Researcher: A lone cysteine beside the C-terminal phenylalanine marks this site on Sden_0272, a UPF0102 protein from Shewanella denitrificans.

The target sequence is: MTTGQEAEQLARTYLEKQGLEYVAHNVRYPFGELDLVMRHQDFWVFVEVKFRTNTQFGGALQAIRPKQIQRIRKAANHYLQLNKINAPCRFDVLAIDGLQINWLQGCF

The starting minibinder is: MRITPKQLKEIVKKADEAYFSARFGNALFFVEDIVYLIGLDGSALALDRETAKYKVKKNGAKRMSKKEAIKTAKKIKKNIRKLEAQ

Folding the sequences together gives this model.
């Protein structure tokens, strides 16, 4: 059985194979959380890891809710400020469904 | 979260706006209150319109004509079928 921690480890391993550098995981603030923090070229990449996603016709795609997006953006901004990072960032989603990995770059 | 070629065809048919982000290799199709962000491999995520508009502006995604959107969808469909054959 795959837990959220196992899903994040799979996501990290996959992204490292794609050439991204690992920085941190499970960065938590009262106002938001970051699953994975990675680097790619000049970008700081904040990756939201989705596990056991479902596809349904007509509404087949899980939406990422605006409230969740807001929480992720707030957490990322805080992370960048605390670490005095002055570089571009992007937000990726990596969805794991069994053996299938779907990586969407720059989603929001 | 991979869409089917049938789902993609319907999305393109119904979209009132479409954009392509060359930098991230994904297309956005605006359908009423839902925006479908679709990667070249068919990976897909649904976004609200406000979030998608912000992304388009921030990342400099280029607006596609209807003809360009159809061409992009054909490329995505081809890639989906290729991945399913592996």
């Amino acid at each position: 059985m795959t837990t959220g921690q196992e899903a994040e480890q799979l996501a990290r391993t996959y992204l490292e194979k794609q050439g991204l550098e690992y920085v941190a995981h499970n960065v938590r603030y009262p106002f938001g959380e970051l699953d994975l923090v990675m680097r790619h070229q000049d970008f700081w990449v904040f990756v939201e890891v989705k596990f056991r996603t479902n596809t349904q016709f007509g509404g087949a795609l899980q939406a990422i809710r605006p409230k969740q997006i807001q929480r992720i953006r707030k957490a990322a901004n805080h992370y960048l400020q605390l670490n005095k990072i002055n570089a571009p960032c992007r937000f990726d989603v990596l969805a794991i469904d069994g053996l299938q990995i779907n990586w969407l770059q720059g989603c929001f | 979260m991979r869409i089917t070629p049938k789902q993609l065809k319907e999305i393109v048919k119904k979209a009132d706006e479409a954009y392509f982000s060359a930098r991230f290799g994904n297309a956005l199709f605006f359908v009423e209150d839902i925006v479908y962000l679709i990667g070249l491999d068919g990976s897909a995520l649904a976004l609200d319109r406000e979030t998608a508009k912000y992304k388009v502006k921030k990342n400099g995604a280029k607006r596609m004509s209807k003809k360009e959107a159809i061409k992009t969808a054909k490329k995505i469909k081809k890639n989906i079928r290729k991945l399913e054959a592996q």

How do they meet?

Modeller: The structures here are computed, so every effect on binding is a prediction, not a measurement. That cysteine, target C107, lies against binder L37, L45 and K55. Binder strand residues 43 to 46 reach target L61, A63, I64, N102 and L104, while a binder helix meets target I69 and R73.

Researcher: What does S43G+A46E do to the binder?

Modeller: It gives a large predicted loss, with no reliable placement on the target. Binder S43 originally hydrogen-bonds to target N102 and touches L104, while binder A46 rests on target A63. Glycine removes the hydroxyl and glutamate brings charge to a nonpolar contact, so either could be responsible.

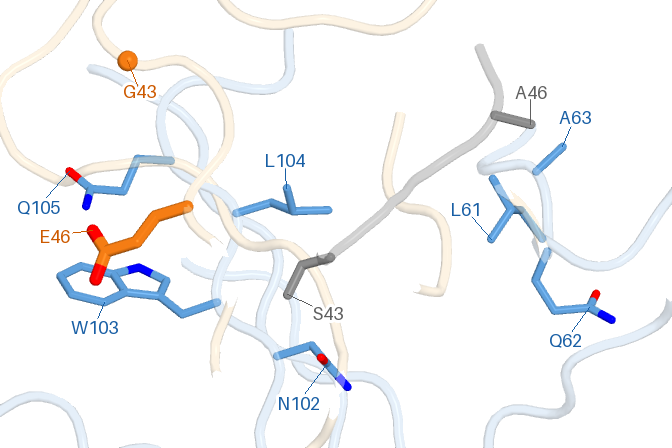
S43G+A46E is overlaid on the earlier pose near target A63, N102 and L104, with old side chains gray, new ones orange and target residues blue. In every panel, a dashed line is a polar contact in that particular model; some don't hold up in repeat predictions, and the text doesn't count them.

Researcher: And R2M+Y36F?

Modeller: This mutant is a much poorer predicted binder. In the starting design, loop residue R2 grazes target Q100 and N102, and strand residue Y36 leans on target L61. A charge and a hydroxyl disappear together, and without a trustworthy pose I cannot say which matters.

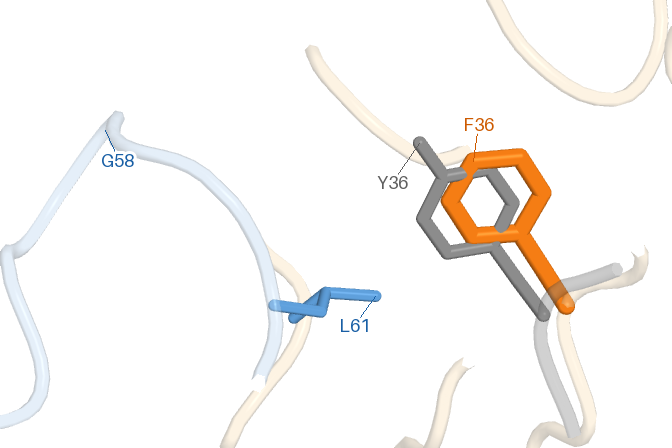
Y36F is shown with target G58 and L61.

Researcher: How does L37F+D48S fare?

Modeller: Computed binding goes down sharply, and no convincing complex emerges. Binder L37 normally fits against target L104 and C107, and binder D48 against target P66. A rigid ring may crowd the leucine's space, though the serine in the loop could contribute.

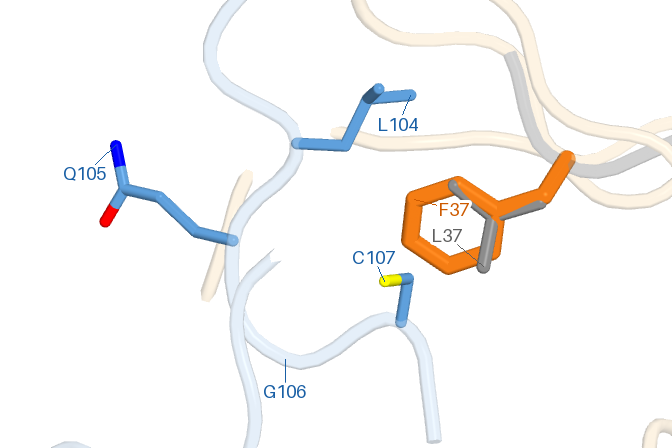
L37F is shown beside target L104 through C107.

Researcher: What about R23L+D48G?

Modeller: It is predicted to bind more weakly. Both loop positions let go of the target, 23 leaving F43 and 48 leaving P66. Binder M1 picks up target Q62, apparently too little to compensate.

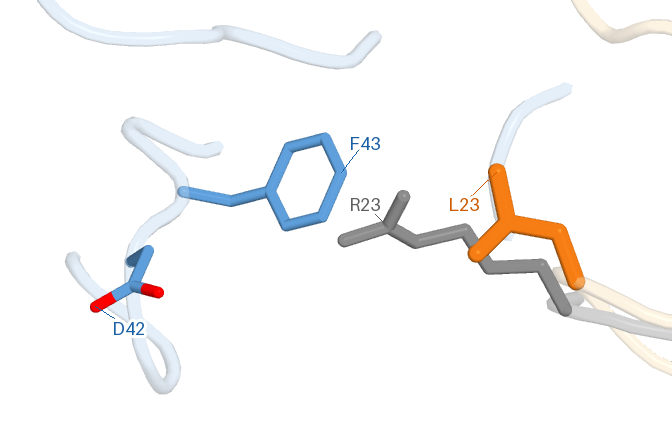
R23L is shown with target D42 and F43.

Researcher: And R23Y+L45K?

Modeller: The predicted loss is large, and the binding geometry becomes uncertain. Binder L45 ordinarily sits between target I64 and C107, where burying a lysine's charge would probably be costly. Replacing binder R23, which touches target F43, may also count.

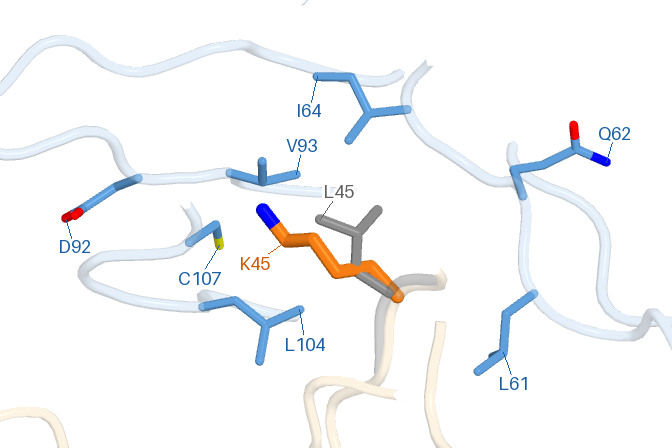
L45K is overlaid on the earlier pose among target I64, V93 and C107.

Researcher: What happens with K58T+N59H?

Modeller: Computed binding goes up, and this mutant replaces the start as the running best. On the binder's second helix, H59 settles against target G106, which asparagine only skimmed. A flat ring may suit the exposed backbone of a glycine. Elsewhere, binder R2 gains target Q100 and binder L45 gains target V93. Position 58 has no lasting contact either way, but could help indirectly.

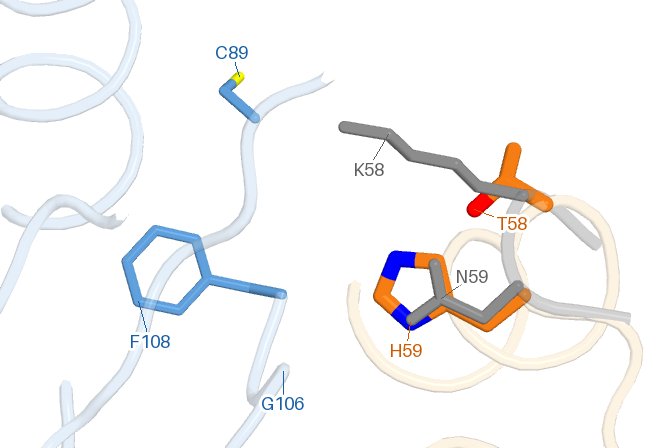
K58T+N59H is shown with target C89, G106 and F108.

Researcher: On that background, what does R2I+I38M do?

Modeller: It is predicted to bind far more weakly, with no dependable pose. Beforehand, binder R2 lies along target Q100, and strand residue I38 just brushes target L104. Isoleucine may suit the polar glutamine poorly, but such modest contacts hardly explain so large a drop.

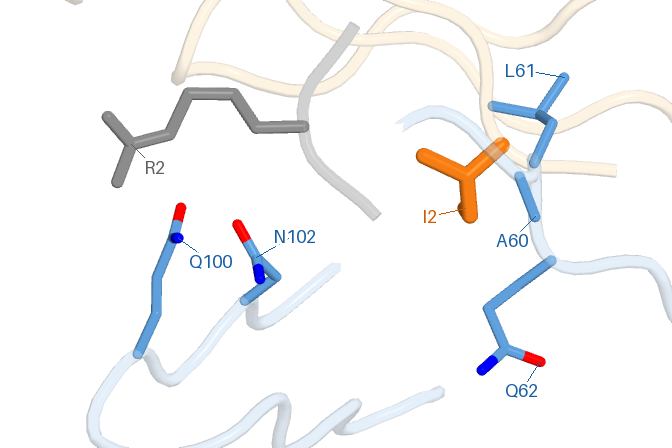
R2I is overlaid on the earlier pose near target L61, Q100 and N102.

Researcher: And A46I+K53Y?

Modeller: It is a better predicted binder, and both substitutions carry forward. Binder I46 keeps alanine's backbone hydrogen bonds to target Q62 and I64 and its contact with A63, while also reaching L61. Isoleucine favors strands and offers more nonpolar surface, which plausibly helps. Helix position 53 stays off the target, though its share is not isolated.

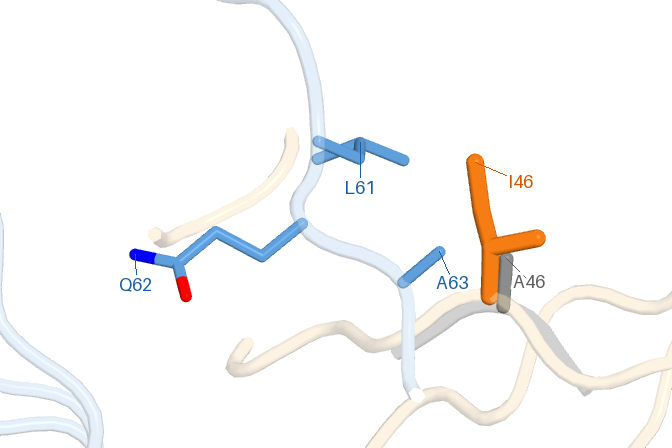
A46I is shown against target L61, Q62 and A63.

Researcher: What comes of K55I+R63K?

Modeller: A large predicted loss. Binder K55 hydrogen-bonds to the backbone of target G106 and lies against C107. Isoleucine's side chain cannot make that bond, and meets target I69 instead as the binder shifts. Binder Y36 trades target L61 for F57, and binder D48 forms a salt bridge with target R65, without rescuing the design. Binder position 63 has no stable contact before or after.

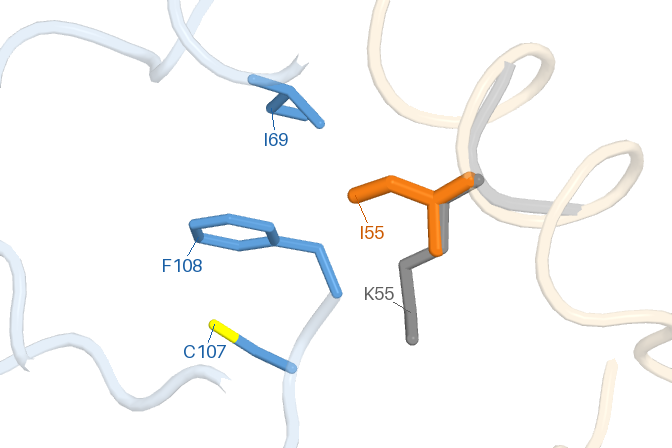
K55I is shown near target I69, C107 and F108, with the old binder overlaid on the new pose.

Researcher: And I34D+K55I?

Modeller: Computed binding again falls steeply. Binder I55 touches target C107 and F108, but the bond to G106 is gone, and binder H59 loses target F108. Position 34 does not engage the target in either form, although aspartate could destabilize its binder strand.

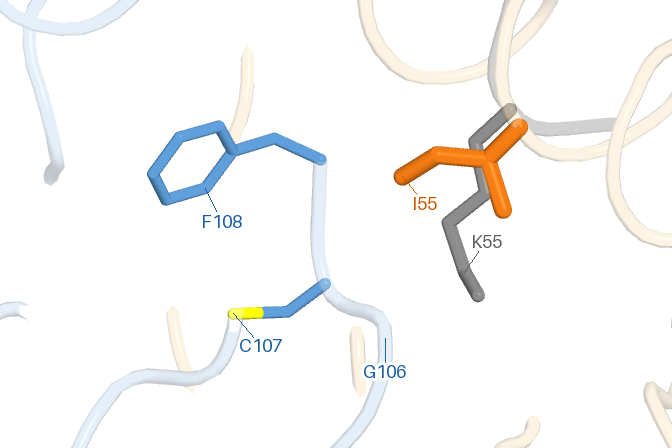
K55I is shown with target G106, C107 and F108.

Researcher: How about F24E+L47Q?

Modeller: It is a far poorer predicted binder, lacking any well-defined pose. Binder F24 normally spreads from its loop across target R90, Q105 and G106, while binder L47 lightly touches target I64 and C107. Glutamate might seem a partner for the arginine, but probably cannot replace the ring's broad face. The polar glutamine may add to the damage.

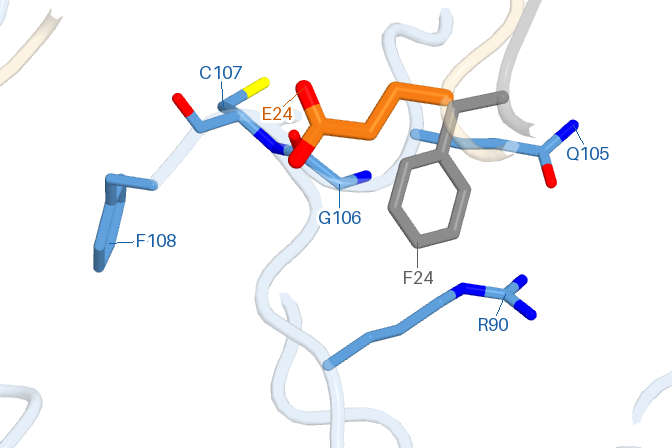
F24E is overlaid on the earlier pose near target R90, Q105 and G106.

Researcher: What does D48P+K55Q give?

Modeller: A predicted loss. Binder Q55 preserves both the hydrogen bond to target G106 and the C107 contact, and binder P48 touches target I69 as well as P66. However, binder H59 slips off target G106. The bond alone does not guarantee the result; lysine's charge or reach may matter, or proline may strain the loop.

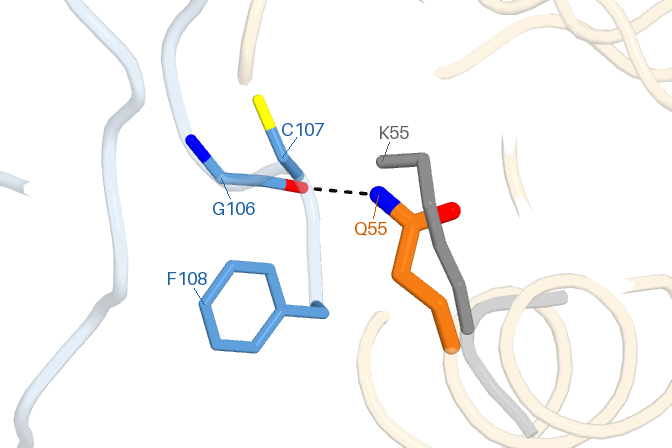
K55Q is shown beside target G106, C107 and F108.

Researcher: And R2W+L45I?

Modeller: This mutant is predicted to bind much more weakly. Binder W2 keeps target Q100, adds F57 and hydrogen-bonds to N102. Binder I45 retains target I64 and C107 and gains L104, but gives up leucine's contacts with Q62, A63 and V93. Branching nearer the backbone may fit this hollow poorly. The tryptophan could also disturb binder M1, which leaves target G59 and L61 for A95.

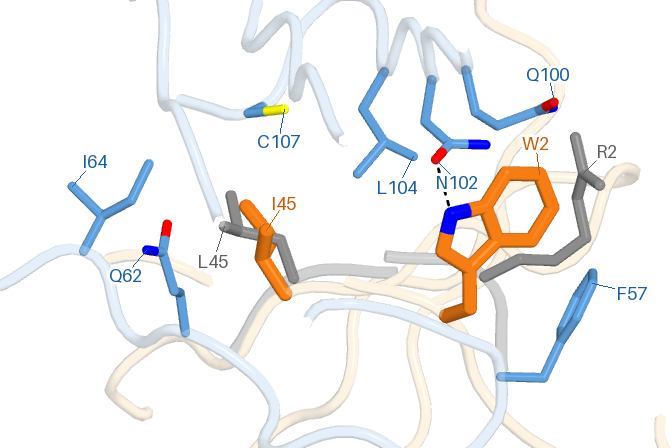
R2W+L45I is shown with target F57, I64, Q100, N102 and C107.

Researcher: What about R2A+Y36F?

Modeller: Computed binding goes down. Binder A2 loses target Q100 and only skims L61 and N102, and its neighbors in the chain rearrange. Binder F36 still meets target L61, which hints that the cost lies at position 2, though Y36F never appears alone.

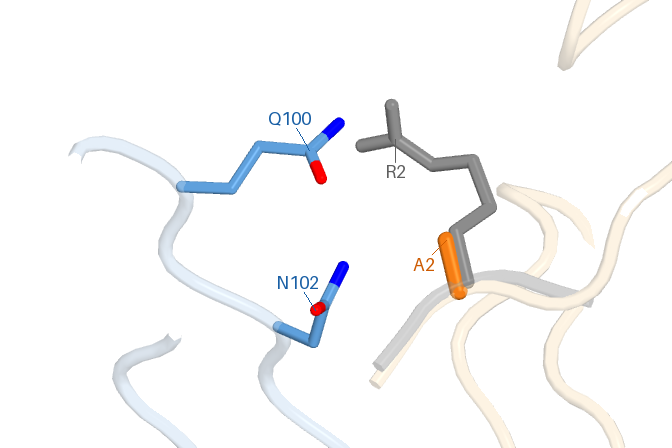
R2A is shown near target Q100 and N102.

Researcher: And S21D+K71A?

Modeller: It is predicted to bind more tightly and becomes the running best. On the binder's first strand, D21 just reaches target G106, where serine had no persistent contact. Position 71, on the third helix, remains off the interface, and binder H59 loses target F108. These contacts do not explain the gain.

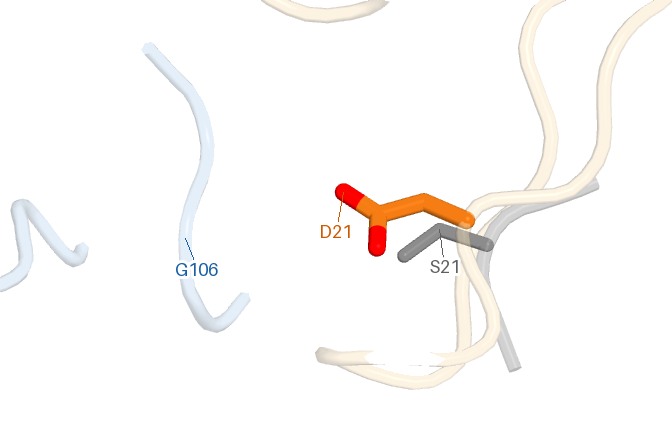
S21D is shown with target G106.

Researcher: How does K55I+K77M fare?

Modeller: It is a poorer predicted binder. Position 55 exchanges its bond to target G106 and its C107 contact for a contact with F108, while binder helix position 77 stays uninvolved. K55I accompanies a loss with three different partners, which suggests that it carries a cost itself.

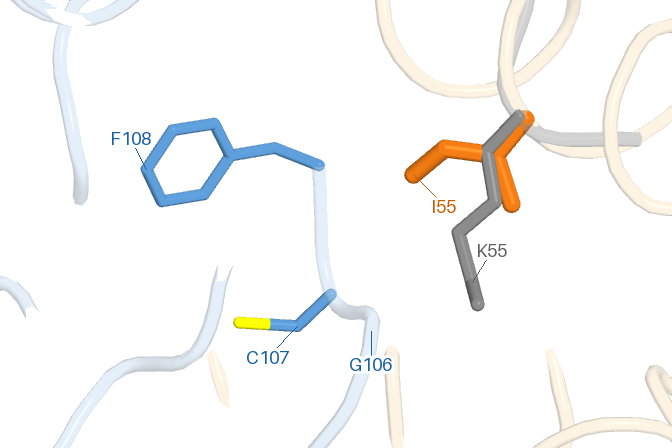
K55I is shown alongside target G106, C107 and F108.

Researcher: What happens with D21L+G39F?

Modeller: Computed binding drops a long way. Binder L21 loses the faint contact with target G106. Strand residue F39 presses on target L104 and Q105, where glycine scarcely reached L104. Meanwhile binder S43 loses its packing against target N102, and binder L45 swaps target A63 for L104, so the ring may displace the neighboring strand.

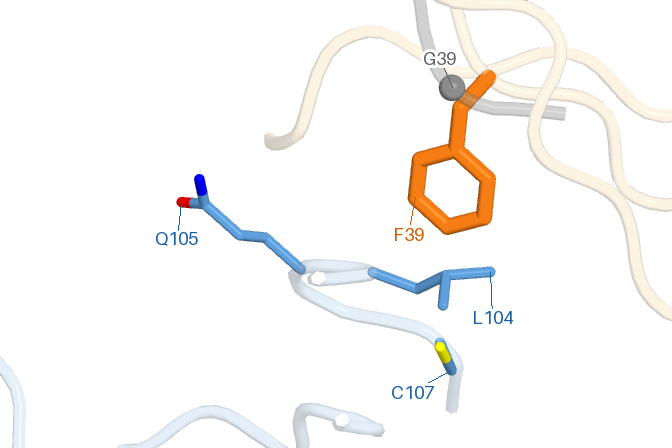
G39F is shown with target L104, Q105 and C107.

Researcher: And F24Y+N26Q?

Modeller: Predicted binding is essentially unchanged, so the running best stays. Binder Y24 still covers target R90, Q105 and G106, though no longer F43, and binder Q26 keeps asparagine's hydrogen bond to the target Q105 backbone. Retaining a ring and an amide seems enough here.

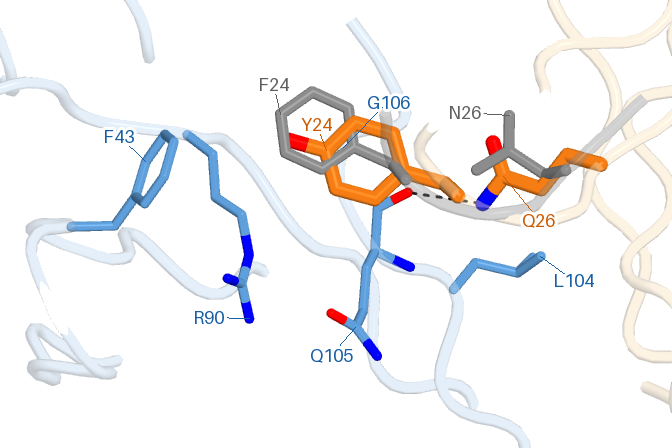
F24Y+N26Q is shown with target F43, R90, Q105 and G106.

Researcher: Which design is best overall?

Modeller: The one carrying S21D+A46I+K53Y+K58T+N59H+K71A. It is a far better predicted binder than the start, with a confidently modelled interface.

Its sequence is: MRITPKQLKEIVKKADEAYFDARFGNALFFVEDIVYLIGLDGSALILDRETAYYKVKTHGAKRMSKKEAIATAKKIKKNIRKLEAQ

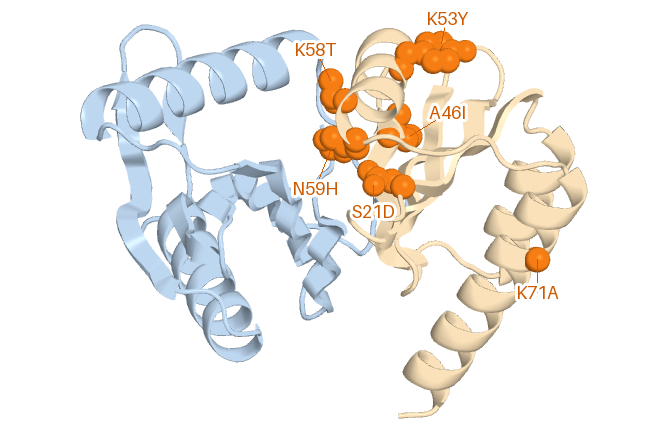
The final complex is shown with the target pale blue, the binder pale orange and side chains that differ from the start as orange spheres.

Researcher: What does this target want from a binder?

Modeller: The predictions favor a strand that pairs with the backbone of target Q62 and I64 and carries well-fitted nonpolar side chains. Binder L45 lies against target A63, I64, V93 and C107, and binder I46 over target L61 and A63. Alongside, binder Y36 covers target L61, binder L37 meets target C107, and the small hydroxyl side chain of binder S43 bonds to target N102.

Around the target's tail, they favor an aromatic ring at binder position 24, an amide at 26 bonding to the target Q105 backbone, and lysine at 55 with histidine at 59 to engage target G106. At the edges, they favor keeping binder R2 near target Q100 and N102, and binder D48 against target P66.

They disfavor charge or beta-branching at binder position 45, glutamate at 24 or 46, glycine at 43, phenylalanine at 37 or 39, and isoleucine at 55. Because the substitutions come in pairs, each preference is an inference. Across these models, adding contacts seldom pays when the established packing and hydrogen bonds are disturbed.